Client: What surface of the target does this binder cover?

Consultant: A helical stretch rich in alanine and phenylalanine, plus neighboring loops that mix greasy and acidic residues. The target is an Htaa domain-containing protein from Pseudonocardiaceae.

Client: Here is the target sequence: MQSRIVSGLVGGLLVLSLGATPALAAPGAEAGAETVQDLSFHKSRTVVTVDAGATAAFDFFGITLDALRPASGGASTYTFPACVRRNGVTELAGGLKFTANAKSVKVNSVVINTRTDVVKAVVAGRRVDLFTLDGQHLVLTTAGADALNKGLGFDALFAEGFVFGGYATTK

And the starting design, a 64-residue minibinder: QFFFFFGEPPTKKGLRKFKRRLKKLKKLLKELAKEDPRKKRNSKIILKAAKKYFRQFKKAVKAQ

Predicted starting complex, target first:
């Protein structure tokens, strides 16, 4: 039953002061026991480049992205310290924070697996299969789309099959 | 106080602003698809979402 519009502002009809500020890089998962993040094993770099159409869409819908330390970057390019494991597994340090509708969703603990073609991440505190891989393209899953929609207060804005961007890992 | 798109109340003025932004978005996505035809699917998904949001906004305007 998807006809509930009672809580519904019309799809993000929201009073936004134009503030510039999102945000702090809230400490998120770094408060846990695994917060002693030893980056000595993260000697590679994974660069995620957000698709140009996705960037235009984010601007249109008022979605901003920020890097979560130790990740860095902005605009459309984000760099993560990366640990390349065996069997096609690469673990990224840091994350991304999505902000829209006065809400935010952190994406961290990203693991790229080229054997299964799945990118797992913790999204708003829950581990999900966030993307599938189509070559180096990051393609949103149903679970990833649902997590982003729920956390940012959209009604089916993100969808399975949406190409978020691409990645490249270098040593 | 409302800003464009999310800050705009569902008024006729807000609807005109939404239409202008949507037209601009369509033009940008068309240019991107010309540079890389593999981006046509992404553009379709984005425009479907933007049009859905437009219909919801337009309904809200009419309910005024």
């Amino acid at each position: 039953m998807q006809s509930r519009i009672v809580s519904g502002l019309v799809g993000g009809l929201l009073v936004l002061s134009l503030g510039a500020t999102p945000a702090l890089a809230a400490p998120g998962a770094e408060a846990g026991a695994e917060t002693v993040q030893d980056l000595s094993f993260h000697k590679s770099r994974t660069v995620v480049t957000v698709d140009a159409g996705a960037t235009a869409a984010f601007d249109f819908f008022g979605i901003t992205l920020d890097a979560l330390r130790p990740a860095s970057g902005g605009a459309s390019t984000y760099t993560f310290p990366a640990c390349v494991r065996r069997n096609g597994v690469t673990e990224l340090a840091g994350g991304l924070k999505f902000t829209a509708n006065a809400k935010s969703v952190k994406v961290n603990s990203v693991v790229i697996n080229t054997r299964t073609d799945v990118v797992k991440a913790v999204v708003a505190g829950r581990r999900v299969d966030l993307f599938t891989l189509d070559g180096q393209h990051l393609v949103l899953t149903t679970a990833g789309a649902d997590a982003l929609n729920k956390g940012l207060g959209f009604d089916a804005l993100f969808a399975e099959g949406f190409v978020f961007g691409g990645y490249a890992t270098t040593k | 106080q409302f800003f464009f798109f999310f800050g705009e109340p569902p008024t006729k003025k807000g609807l005109r602003k939404f239409k202008r932004r949507l037209k601009k978005l369509k033009k940008l996505l068309k240019e991107l698809a010309k540079e890389d035809p593999r981006k046509k699917r992404n553009s379709k998904i984005i425009l479907k979402a933007a049009k859905k949001y437009f219909r919801q906004f337009k309904k809200a305007v009419k309910a005024q």

Consultant: All the structures and binding outcomes we discuss are computed predictions, not measurements. Each round mutates the parent, meaning the best binder so far.

Client: Round one is Q1R/L29K. Binder Gln1, in the opening loop, has no stable contact, and Leu29, in the first helix, grazes target Gly53. Is the variant a stronger or weaker binder?

Consultant: Far weaker, by prediction, so the parent stays. No reliable bound arrangement emerges. A charge at position 29 may be hard to accommodate against the target helix, but that is inference.

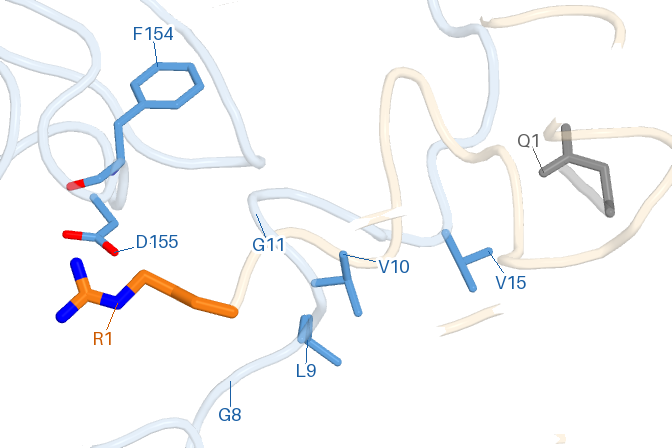
Q1R overlaid on the parent's pose near target Leu9, Val10 and Phe154, with the old side chain gray, the new one orange and target residues blue. Throughout, dashed lines are the polar contacts of just the one model drawn; the text goes by what most predictions agree on, which may be fewer bonds.

Client: In F5Y/L25W, loop residue Phe5 rests on target Phe60, and first-helix Leu25 on target Ala56 and Phe60. Is this worse at binding than the parent?

Consultant: Yes, it is predicted to be far worse. Trp25 reaches target Ala56, Ala57, Phe60 and Phe61 and adds a backbone hydrogen bond, but Tyr5 only skims target Phe61. The binder shifts, possibly displaced by tryptophan's bulk.

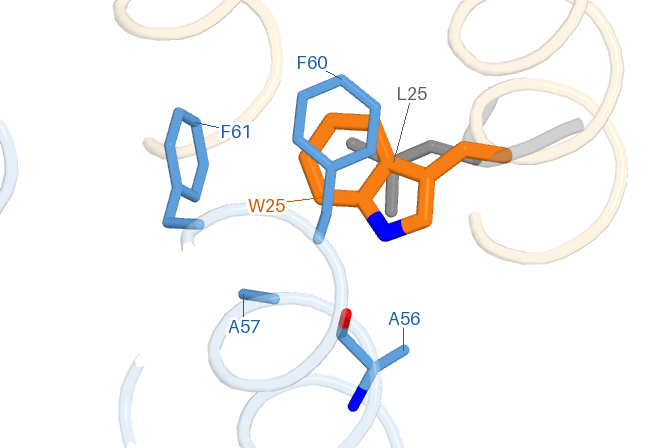
L25W with target Ala56, Ala57, Phe60 and Phe61, the parent overlaid on the new pose.

Client: F3R/A60L changes a loop position and a second-helix position, neither in steady contact. Will the binder engage more strongly?

Consultant: No, about as strongly in the prediction, so neither mutation is kept. Neither new side chain settles on the target, which probably explains it.

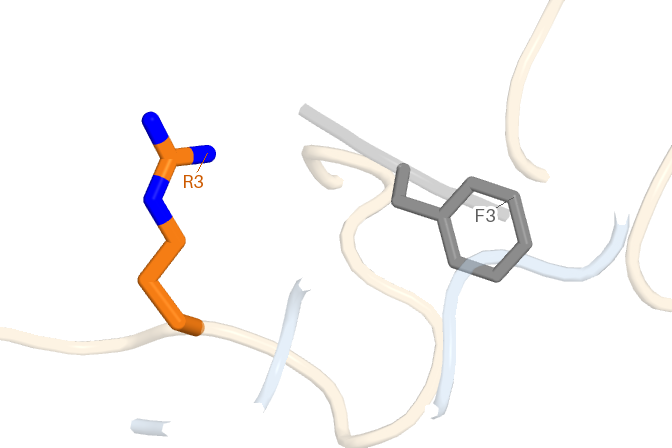
F3R, the parent overlaid on the new pose, with no target residue near enough to draw.

Client: Next is F6T/R41S/A50I. Loop residue Phe6 lies against target Gly62. In the second helix, Arg41 brushes target Gly161 and Ala50 meets target Phe60. Is this predicted to strengthen or weaken binding?

Consultant: To weaken it. Ile50 contacts target Phe60 and Phe61, but Thr6 hardly reaches the target and Ser41 has no lasting contact. Those losses may outweigh the added packing.

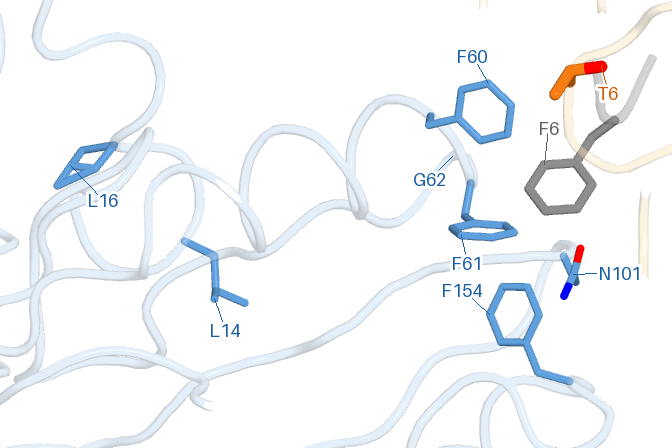
F6T near target Phe60, Phe61, Gly62 and Phe154.

Client: Is L32F/A49M/K52E an upgrade? First-helix Leu32 contacts target Ala52. In the second helix, Ala49 grazes target Phe61 and Leu157, and Lys52 hydrogen-bonds to the backbone of target Asp155.

Consultant: No, a large predicted downgrade, with a shifted pose. Phe32 and Met49 gain packing, but Glu52 loses the hydrogen bond and only brushes target Gln2 and Ile5. Repulsion from target Asp155 could contribute, as could crowding.

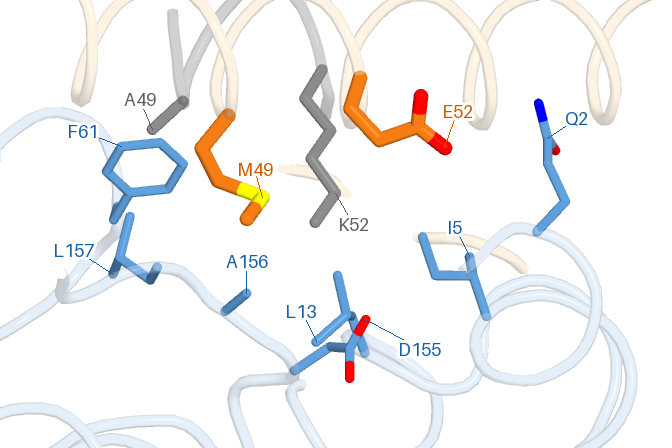
A49M and K52E with target Gln2, Ile5, Phe61, Asp155 and Leu157.

Client: In P10I/R21M/Y53V, loop residue Pro10 has no stable contact, first-helix Arg21 lies along target Phe60, and second-helix Tyr53 meets target Phe61. Stronger or weaker?

Consultant: Weaker, as modelled. Ile10 stays free and Met21 retains the Phe60 contact, but Val53 scarcely reaches target Phe61, and the binder moves. Valine is probably too short to replace the ring.

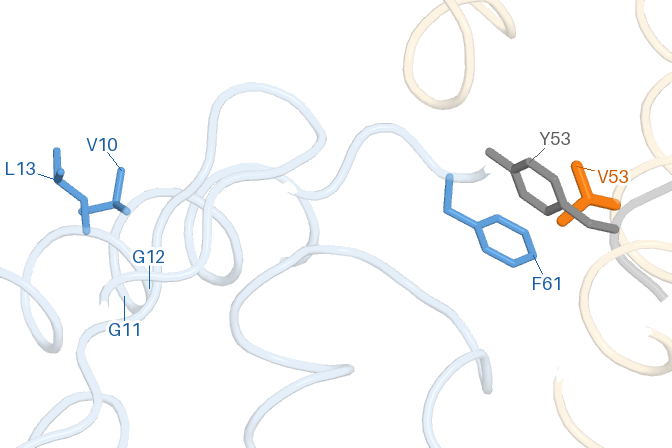
Y53V near target Val10, Leu13 and Phe61.

Client: What about L22V/F57H? First-helix Leu22 touches target Phe60, while second-helix Phe57 has no steady partner. Is binding worse?

Consultant: No, it is predicted to be equivalent, and the parent stays. Val22 still reaches target Phe60, suggesting that a smaller hydrophobic side chain suffices.

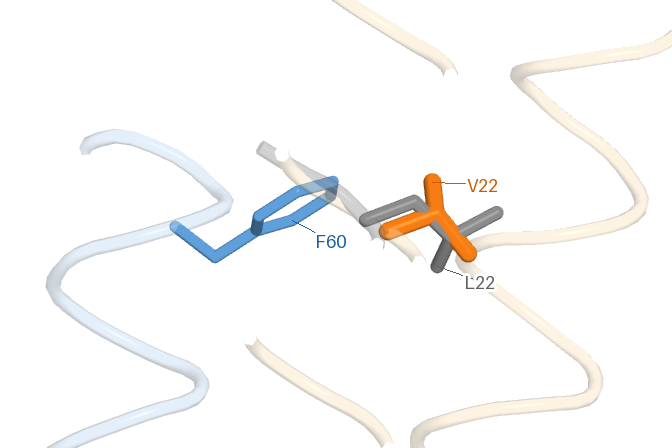
L22V beside target Phe60.

Client: With F2W/R21L/L29F, loop residue Phe2 starts without stable contact, Arg21 against target Phe60, and Leu29 just reaching target Gly53. Will the binder engage more strongly?

Consultant: No, less strongly, the prediction says. Trp2 finds no partner, Leu21 keeps target Phe60, and Phe29 presses on target Gly53. The pose shifts and binder Ile46 loses that glycine, so the ring may be taking up too much room.

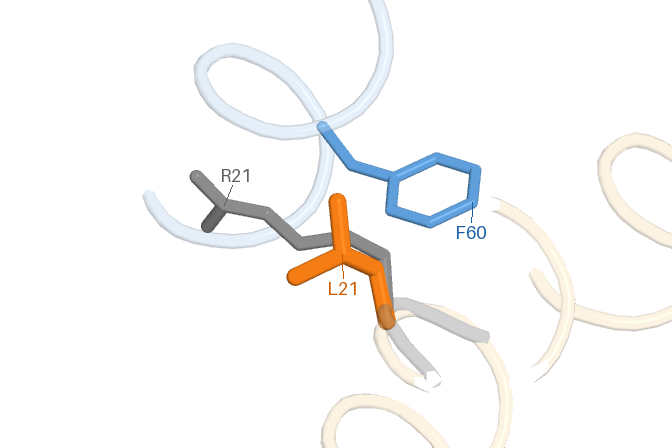
R21L beside target Phe60, the parent overlaid on the new pose.

Client: P10V/L28I changes the free Pro10 and first-helix Leu28, which rests on target Ala56. Is that predicted to strengthen or weaken binding?

Consultant: To strengthen it, so this becomes the parent. Val10 has no steady contact and Ile28 only skims target Ala56. Elsewhere, binder Arg21 and Tyr53 gain hydrogen bonds to the backbones of target Phe60 and Asp155, and binder Leu29 settles on target Gly53. The benefit may be indirect, since the mutated residues' own contacts don't explain it.

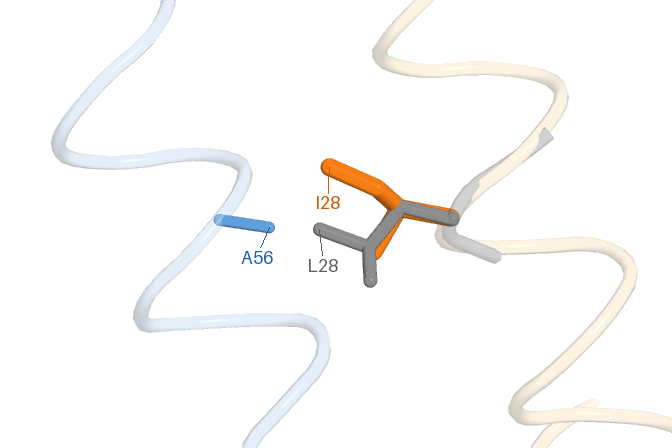
L28I beside target Ala56.

Client: Is F18M/R21A/A50M an upgrade? First-helix Phe18 contacts target Phe60, as does Arg21 with its hydrogen bond. Ala50 now meets target Phe60 and Phe61.

Consultant: No, a steep computed downgrade. All three replacements still touch those rings, but the hydrogen bond disappears and the pose shifts. Less bulk on one binder helix and more on the other may spoil the fit.

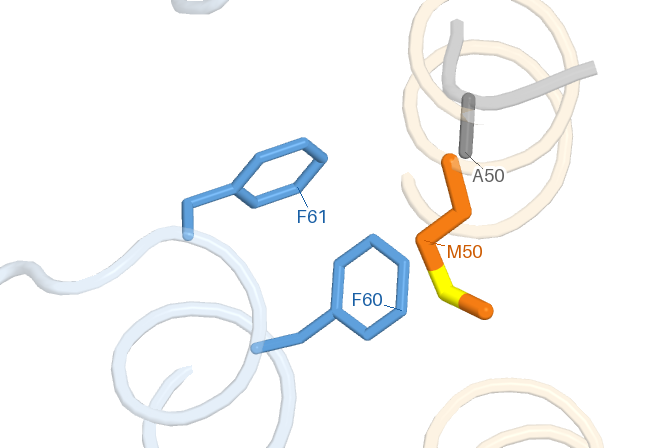
A50M with target Phe60 and Phe61.

Client: K17L/R20K/L32K lies wholly in the first helix. Lys17 and Arg20 lack stable contacts, and Leu32 sits on target Ala52. Stronger or weaker than the parent?

Consultant: Predicted weaker. Lys32 still meets target Ala52, and in a shifted pose binder Arg41 gains a salt bridge to target Glu160. Lysine is plausibly a poorer partner than leucine for alanine's methyl group.

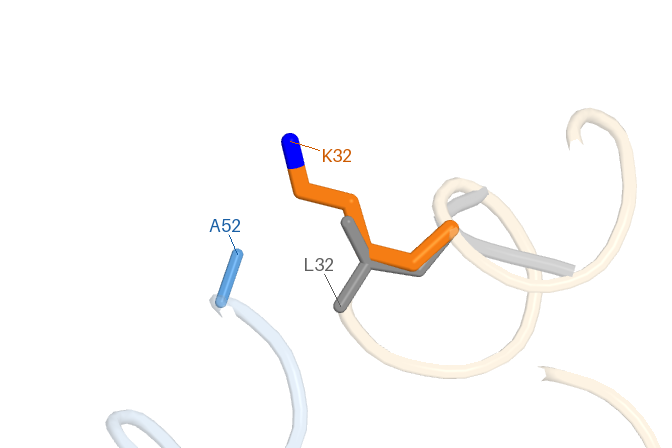
L32K beside target Ala52, the parent overlaid on the new pose.

Client: In R21A/L22I/L29I, Arg21 and Leu22 start against target Phe60, and Leu29 against target Gly53. Is this variant worse at binding?

Consultant: Yes, it is expected to be worse. Ala21 and Ile22 keep touching target Phe60, but alanine cannot make arginine's hydrogen bond, and Ile29 only grazes target Gly53 and Ala56. Either loss could matter.

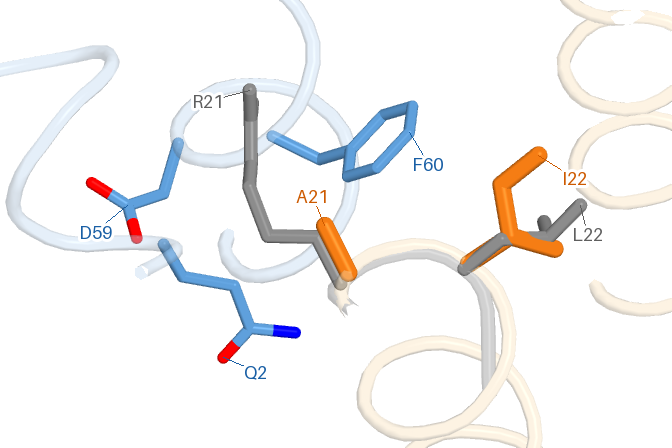
R21A and L22I with target Gln2, Asp59 and Phe60.

Client: Now F6K/E8L/N42Q. In this parent's loop, Phe6 contacts target Phe61 and Phe154, and Glu8 is free. Second-helix Asn42 lies against target Phe162 and Val163, hydrogen-bonding to the latter's backbone and to target Asp51. Will the binder engage more strongly?

Consultant: Yes, more strongly by prediction, and all three mutations carry forward. Gln42 keeps both hydrogen bonds and touches target Gly53, Lys6 meets target Gly62, and Leu8 stays free. The pose shifts: binder Arg41 bonds to the backbone of target Glu160 and binder Ile45 reaches target Ala159, while binder Arg21 and Lys52 lose their backbone bonds. The longer glutamine may permit better seating, though its effect isn't isolated.

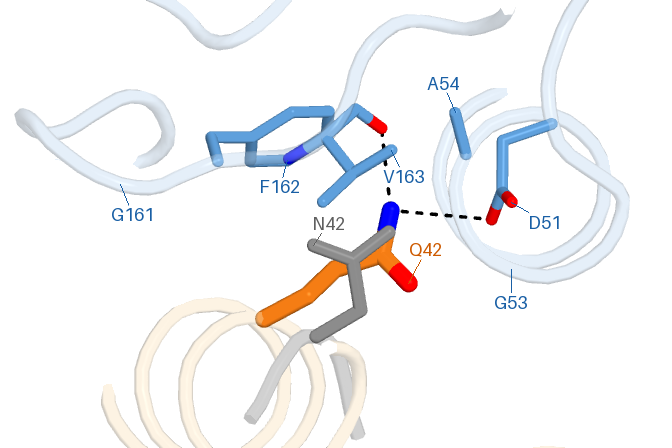
N42Q with target Asp51, Gly53, Phe162 and Val163.

Client: For R21Q/I45L/A60E, Arg21 touches target Phe60, second-helix Ile45 covers target Ala159, Gly161 and Phe162, and binder Ala60 is free. Is binding predicted to strengthen or weaken?

Consultant: To weaken. Gln21 keeps its contact and Glu60 makes none, while Leu45 retains only target Gly161. Binder Arg38 also loses a salt bridge to target Asp134. A looser fit along this edge may contribute, but leucine alone can't be blamed.

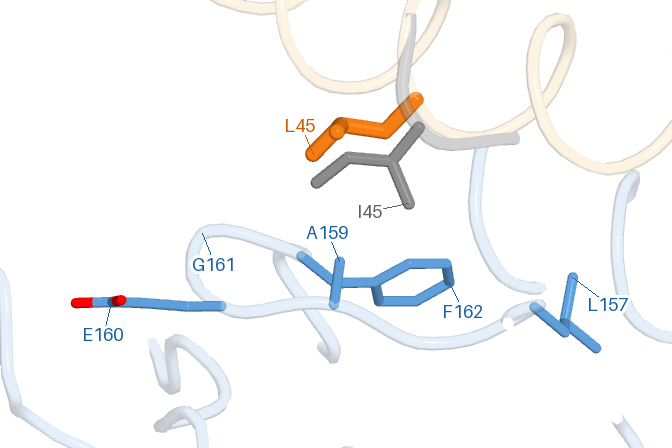
I45L with target Ala159, Glu160, Gly161 and Phe162.

Client: Is F4D/I46F an upgrade? Loop residue Phe4 has no steady contact, and second-helix Ile46 sits against target Ala57 and Phe162.

Consultant: No, a predicted downgrade. Asp4 stays free and Phe46 adds target Phe61 and Leu157, but binder Arg41, Gln42 and Ile45 each lose a contact. The larger ring may disturb its neighbors' fit.

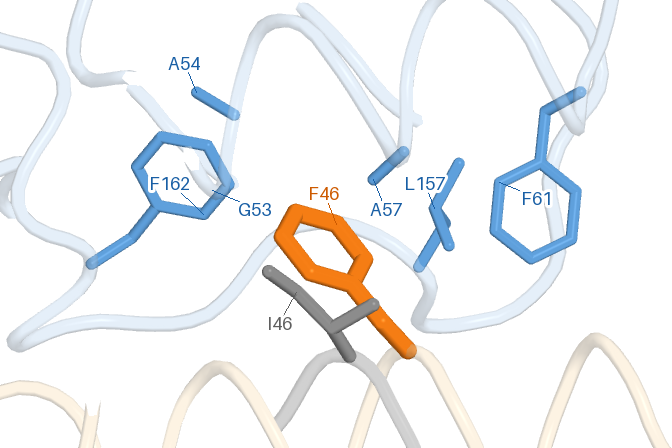
I46F among target Ala57, Phe61, Leu157 and Phe162.

Client: P9K/D36S/I45L alters two loop residues, the free Pro9 and Asp36, which brushes target His137, plus Ile45 over target Ala159, Gly161 and Phe162. Stronger or weaker?

Consultant: Neither, it is modelled about on par, so the parent stays. Lys9 and Ser36 lack stable contacts, and Leu45 only skims target Gly161 and Phe162. In the shifted pose, binder Arg38 trades target Asp134 for Asp51. Thinner packing at position 45 therefore seems tolerable in some settings.

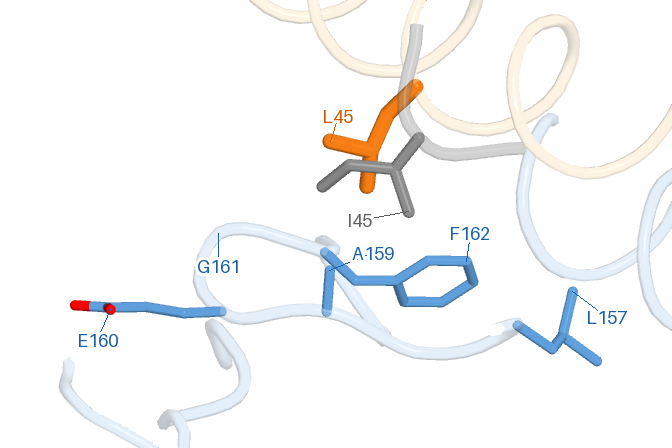
I45L near target Leu157, Ala159, Gly161 and Phe162.

Client: In F5V/P9K, Phe5 currently touches target Phe60 and Phe61, and Pro9 is free. Is it worse at binding?

Consultant: No, predicted binding is equivalent, and the parent is retained. Val5 keeps only target Phe60, and Lys9 finds no partner. A ring at position 5 appears dispensable.

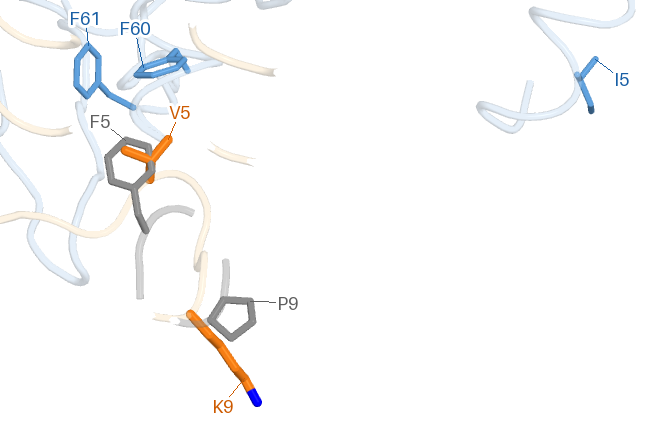
F5V and P9K with target Ile5, Phe60 and Phe61.

Client: Which design is best overall?

Consultant: The one carrying F6K/E8L/P10V/L28I/N42Q, predicted to bind far better than the start, with a confidently modelled interface: QFFFFKGLPVTKKGLRKFKRRLKKLKKILKELAKEDPRKKRQSKIILKAAKKYFRQFKKAVKAQ

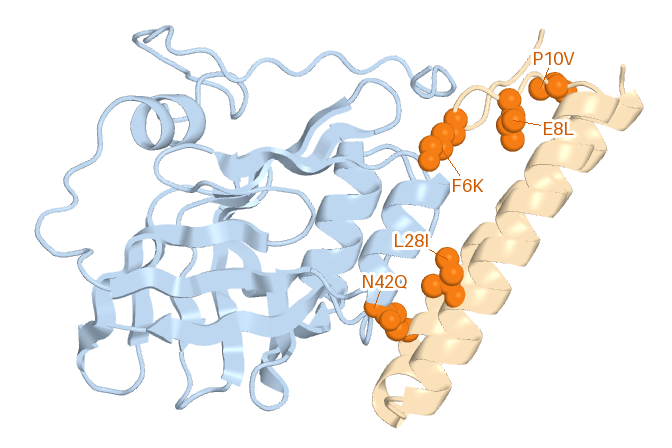
The final complex, with the target pale blue, the binder pale orange and side chains that differ from the start as orange spheres.

Client: So what does this target want from a binder?

Consultant: The predictions favor a snug hydrophobic cradle for target Phe60 and Phe61, built from binder Phe18, Leu22, Leu25, Tyr53 and the long stem of Arg21, with small alanines at 49 and 50. Medium aliphatic side chains suit the rest: binder Ile28, Leu29 and Leu32 along the target's alanine-rich helix, and Ile45 and Ile46 against target Phe162.

At the rim, they favor binder Gln42 hydrogen-bonding to target Asp51 and the Val163 backbone, and positive charges facing acids. Binder Arg38, Lys39, Arg41 and Lys52 pair with target Asp134, Asp51, Glu160 and Asp155, respectively.

Valine seems tolerated at binder positions 5 and 22. The predictions disfavor variants that enlarge 25, 46, 49 or 50, put lysine or a ring at 29 or 32, replace Arg21, shorten Tyr53 or make 52 acidic. Because the mutations come in groups, each of these preferences remains an inference.